# Mutating a minibinder against chemotaxis protein CheE

The surface of interest on CheE, a chemotaxis protein from an unclassified Caulobacter, is mostly helical and mixes patches of alanine, valine and leucine with charged side chains, many of them acidic. A 71-residue minibinder covers it with two helices and a short tail.

Target sequence, possibly one domain of the protein: MSVVKIIPVKHRLSAQMRRAGGLTVEQALSRAGAALEGHRAEAMTAIERTVVKLEAAAGAERETTTPDRIYDLSAEILDIAGLFGAQPLCDASWSLCELADRLRSRGEWEWAGVEVHVRALRFLLTAGYETTPVLKAVIDGLWEVTDRVAKA

Starting binder: SEAERRRAARKYEQHAEAFAVLERAEGDVVRTLEEARDASGSGADRRELQEAIDATRGTFGRIYPRLLFPR

Every structure here, and every verdict on whether binding rises, falls or holds, is computed rather than measured. Each candidate is made from the parent, the best design so far, and compared with it. Mutations are always in the binder.

## The two helices and the tail

The first candidate combines A25R and A52G. Ala25, in helix 1, rests against target His39, while Ala52, in helix 2, grazes target Ile7 and Leu29. Predicted affinity decreases sharply, and the binder can no longer be placed reliably. Arginine may be too bulky for its site, and glycine may loosen helix 2, but their effects cannot be separated.

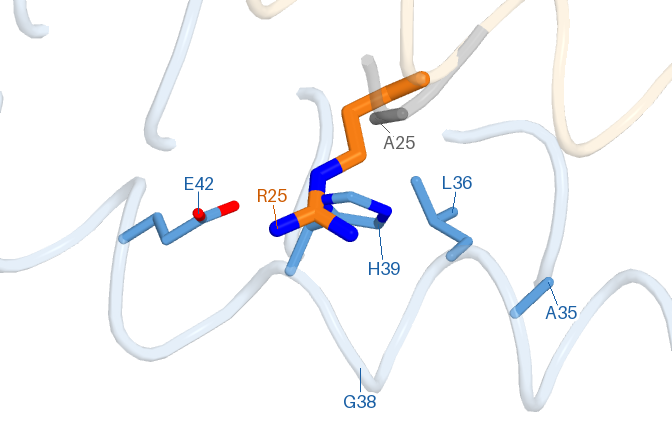
A25R is laid onto the parent's pose near target Leu36, His39 and Glu42, with the old side chain gray, the new one orange and target residues blue. Throughout, dashed lines are the polar contacts of just the one model drawn; the text goes by what most predictions agree on, which may be fewer bonds.

R66F and L67I alter neighbors in helix 2, where Arg66 forms a salt bridge with target Asp79 and Leu67 lies against target Glu76. The modelled interaction gets much weaker. Phe66 meets target Leu78 and Ile67 meets target Asp79, while binder Ala18 and Leu22 pick up target Ile80 and Leu83, respectively. This packing probably cannot make up for the lost charge pair, though isoleucine's poorer fit to helices could also matter.

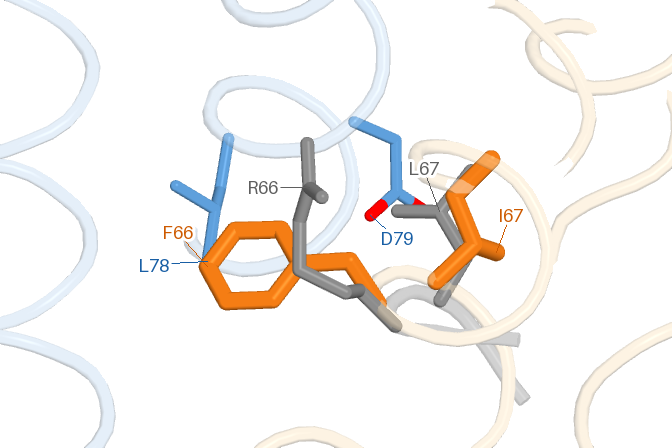
R66F and L67I appear beside target Leu78 and Asp79, with the parent laid onto the new pose.

In the tail, P70R replaces a proline that only brushes target Asp72. Predicted affinity stays about level, so the parent is kept. Arg70 lies along target Tyr71, Asp72 and Ala75 and forms salt bridges to the target's Asp72 and Asp79. The cost of immobilizing a flexible side chain and stripping away its water may cancel the gain.

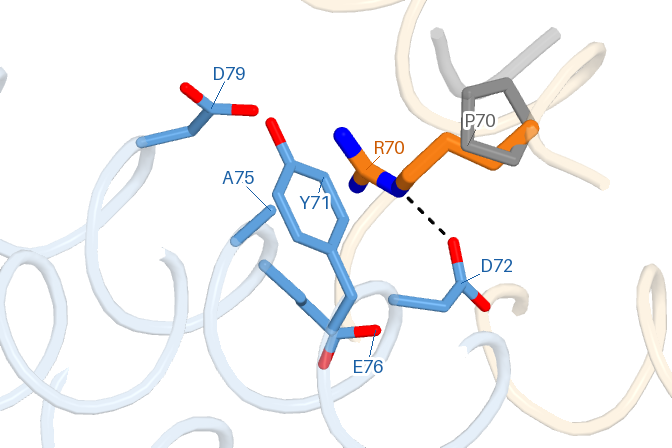
P70R is shown with target Tyr71, Asp72, Ala75 and Asp79.

Next come E17W and A25Q in helix 1. Glu17 contacts target Ala46 and pairs its charge with target Arg49, and Ala25 sits against target His39. The result is a large decrease in predicted affinity. No dependable bound arrangement emerges, so the new contacts are unknown. Losing the salt bridge, crowding position 25, or both could be responsible.

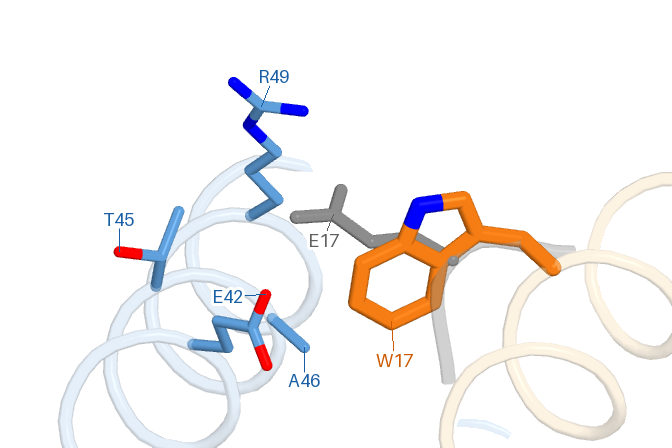
E17W is superimposed on the parent's pose near target Glu42, Thr45, Ala46 and Arg49.

D28S replaces an aspartate that hydrogen-bonds to target His39, and A52Y enlarges the alanine near target Ile7 and Leu29. Together they leave the modelled interaction essentially unchanged, and neither is retained. Ser28 keeps the hydrogen bond and nestles against the histidine, while Tyr52 reaches target Leu29. A small polar group may therefore suffice at position 28.

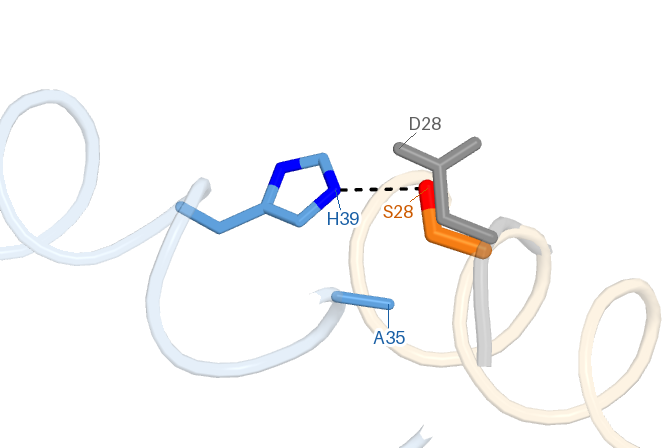
D28S is seen next to target Ala35 and His39.

D45N removes the charge from a helix 2 aspartate that bridges to target Arg18 and touches target Val25. Predicted affinity decreases. Asn45 still touches both residues, but the salt bridge is gone, and binder Arg71 loses its packing against target Tyr71. Since asparagine and aspartate are nearly the same shape, charge is the likely cause.

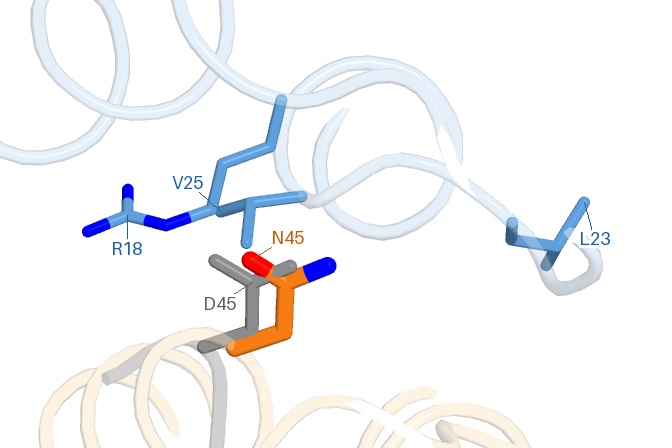
D45N is drawn with target Arg18, Leu23 and Val25.

Another candidate pairs A18E with P70Y. Ala18, in helix 1, sits against target Glu76, and Pro70 skims target Asp72. The modelled interaction gets weaker. Glu18 gains a salt bridge to target Lys53 but brings its negative charge close to target Glu76, and Tyr70 makes only glancing contacts. Packing also disappears between binder Glu17 and target Ala46, and between binder Arg71 and target Arg104. Repulsion at position 18 is plausible, although the tyrosine may contribute.

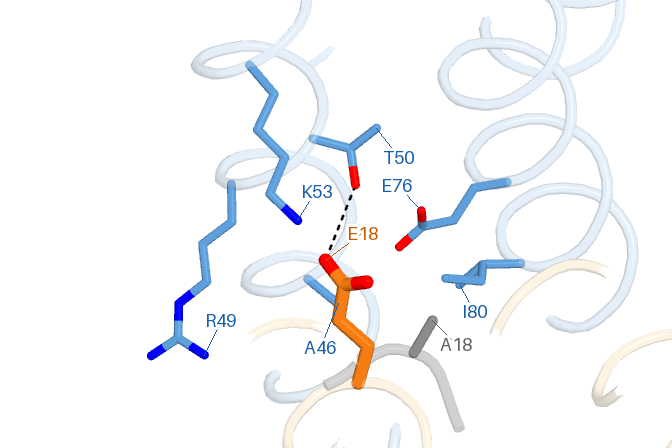
A18E is shown among target Arg49, Lys53, Glu76 and Ile80.

L33V shortens a helix 1 leucine that leans on target Ala32. This lowers predicted affinity. Val33 hardly reaches that alanine, which suggests that the binder must supply the length to meet so small a side chain.

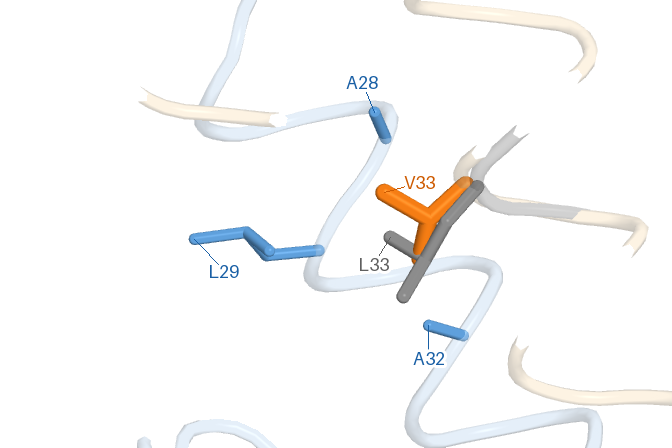
L33V appears with target Ala28, Leu29 and Ala32.

## Positions outside the contact surface

E4T and R5A fall near the beginning of helix 1, where neither Glu4 nor Arg5 has a lasting contact with CheE. Predicted affinity increases, and this candidate becomes the parent. Thr4 and Ala5 do not engage the target either, so contacts do not explain the gain, and neither mutation can be credited alone.

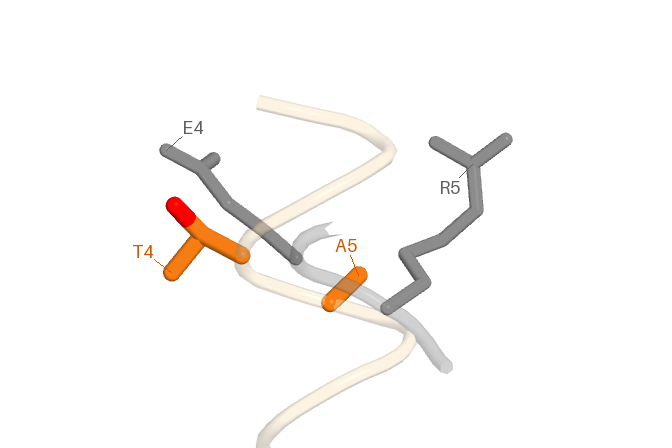
E4T and R5A are shown with the earlier binder laid onto the new pose and no target residue close enough to draw.

On this new parent, A3E and R10A change two more helix 1 residues that lack a steady target partner. The modelled interaction is about as strong as before, and the parent stays. Glu3 and Ala10 remain out of regular contact, which may be why the shift toward negative charge matters little.

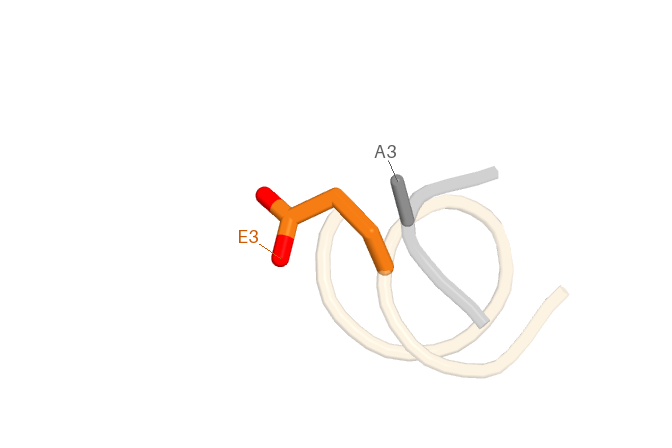
A3E is shown with no target residue in drawing range.

P65Y replaces a helix 2 proline that has no persistent contact with the target. The modelled interaction gets stronger, so P65Y joins E4T and R5A in the parent. Tyr65 makes no steady contact itself, although binder Gln14 now settles against target Asp72. Proline cannot donate a backbone hydrogen bond, so replacing it may steady the helix carrying binder Arg66 and Leu67.

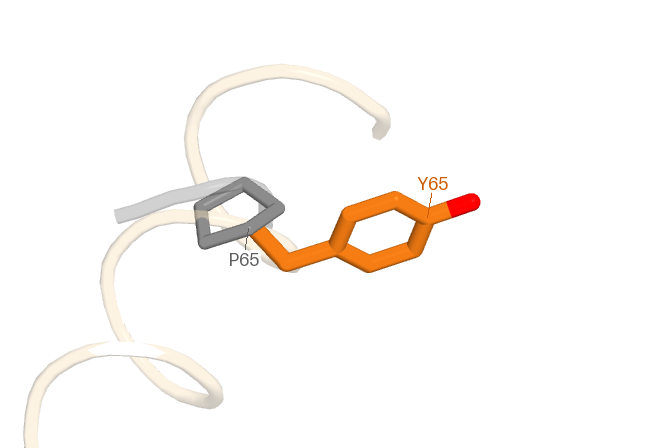
P65Y is seen close up, with no target residue near enough to include.

## Helix 1 along the target's histidine and acidic patch

Q14N and A25S are tried together. Gln14 touches and hydrogen-bonds to target Asp72, and Ala25 abuts target His39. Predicted affinity scarcely moves, and the pair is not carried forward. Asn14 loses those contacts and merely grazes target Glu76, while Ser25 stays against the histidine. Serine's tolerance fits the idea that position 25 has room only for something small, and the Gln14 contacts may be dispensable.

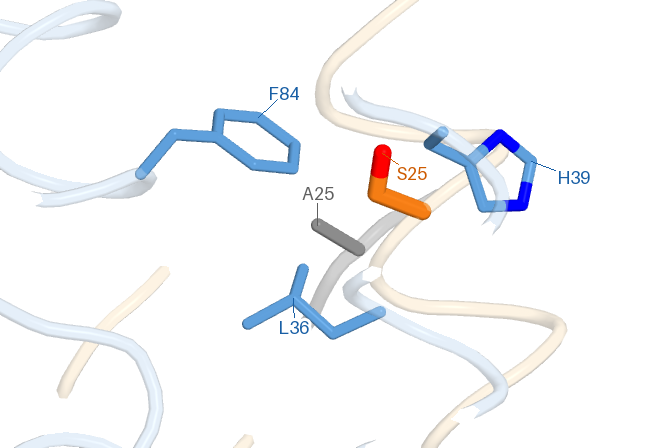
A25S is drawn beside target Leu36, His39 and Phe84.

D28M comes with A39R. Asp28 hydrogen-bonds to target His39, whereas Ala39 lightly touches target Ala20 and Gly21. A weaker modelled interaction follows. Met28 lies against target Ala35 and His39 without that bond, and Arg39 only brushes target Gly22. Binder Val21 gains a backbone hydrogen bond to target His39 but leaves target Glu42. Binder Leu22 and Leu33 pick up target Ile80 and Ala28, respectively, while binder Ile63 parts from target Leu83. Losing the polar group at position 28 may be the cost, but the arginine cannot be ruled out.

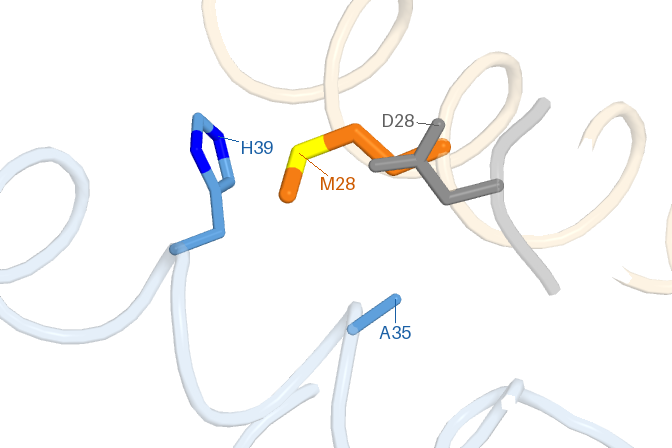
D28M appears alongside target Ala35 and His39.

K11Y replaces the lysine that forms a salt bridge with target Asp72, and A55E changes a helix 2 alanine with no regular target contact. Predicted affinity goes down. Tyr11 makes only slight contact with the aspartate, and Glu55 finds no partner. Binder Gln14 and His15 also lose their packing against target Asp72, and Gln14 its hydrogen bond. The lysine may hold this stretch in place, though its mutation is not tested alone.

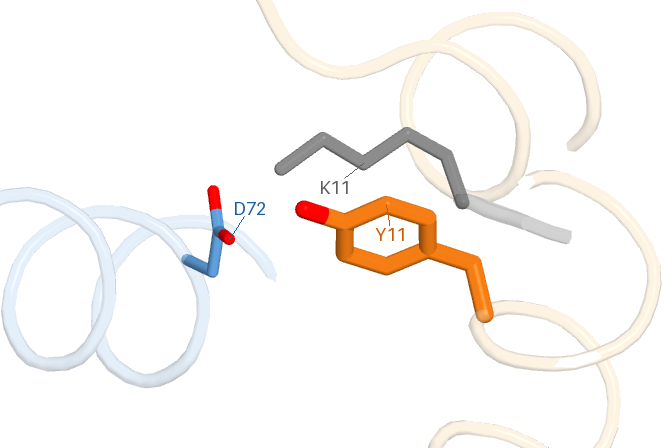
K11Y is shown with target Asp72.

## The end of helix 2

I63H puts a polar ring in place of an isoleucine lying against target Asp79 and Leu83. There is no appreciable change in predicted affinity, and the parent stands. His63 keeps both contacts, adds target Gly82 and hydrogen-bonds to target Asp79. Binder Ala18 and Leu22 also reach target Ile80, and Leu22 meets target Leu83. The new bond perhaps just repays the cost of partly burying a polar group.

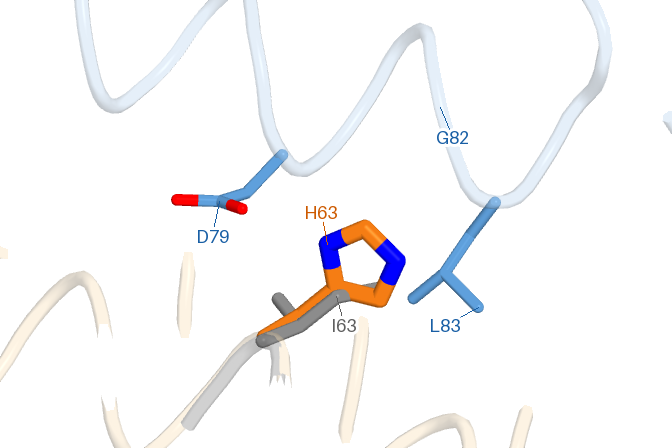
I63H is seen with target Asp79, Gly82 and Leu83.

L67F enlarges the leucine resting on target Glu76. The modelled interaction holds roughly steady, so the mutation is not adopted. Phe67 spans target Glu76 and Asp79, but binder Gln14 and His15 lose packing against target Asp72, as does binder Pro70 against target Tyr71. The local gain seems to be offset elsewhere.

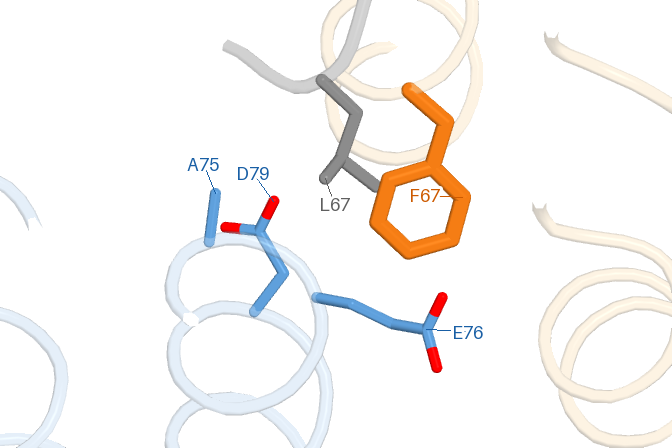
L67F is drawn near target Ala75, Glu76 and Asp79.

## The whole interface

The best design carries E4T, R5A and P65Y, and its predicted affinity is far higher than that of the starting binder. Its interface is modelled with confidence, yet none of these mutated residues steadily touches CheE.

Final binder: SEATARRAARKYEQHAEAFAVLERAEGDVVRTLEEARDASGSGADRRELQEAIDATRGTFGRIYYRLLFPR

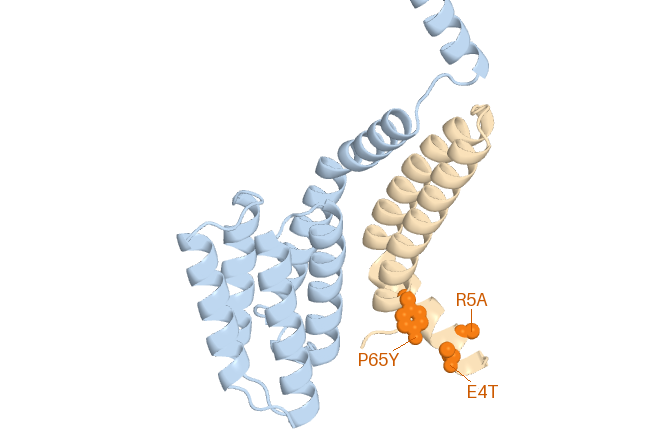
The final complex shows the target in pale blue and the binder in pale orange, with side chains that differ from the start as orange spheres.

The predictions favor a binder that complements CheE's charges: basic Lys11 and Arg66 facing target Asp72 and Asp79, and acidic Glu17 facing target Arg49, although each was changed only alongside another mutation. They also prefer aspartate to asparagine at binder position 45, even though its salt bridge is not seen in the final model. Around target His39, they favor a small residue at binder position 25 and a hydrogen-bonding one at 28. Against target Ala32, binder position 33 does better with leucine than with the shorter valine.

Binder positions 63, 67 and 70 accept histidine, phenylalanine and arginine, respectively, without predicted benefit. The computed results argue against bulk at position 25, an acid at 18 beside target Glu76, and trading salt bridges for aromatic rings. They favor preserving the contact residues and adjusting positions outside that surface, at the start of helix 1 and at the proline late in helix 2.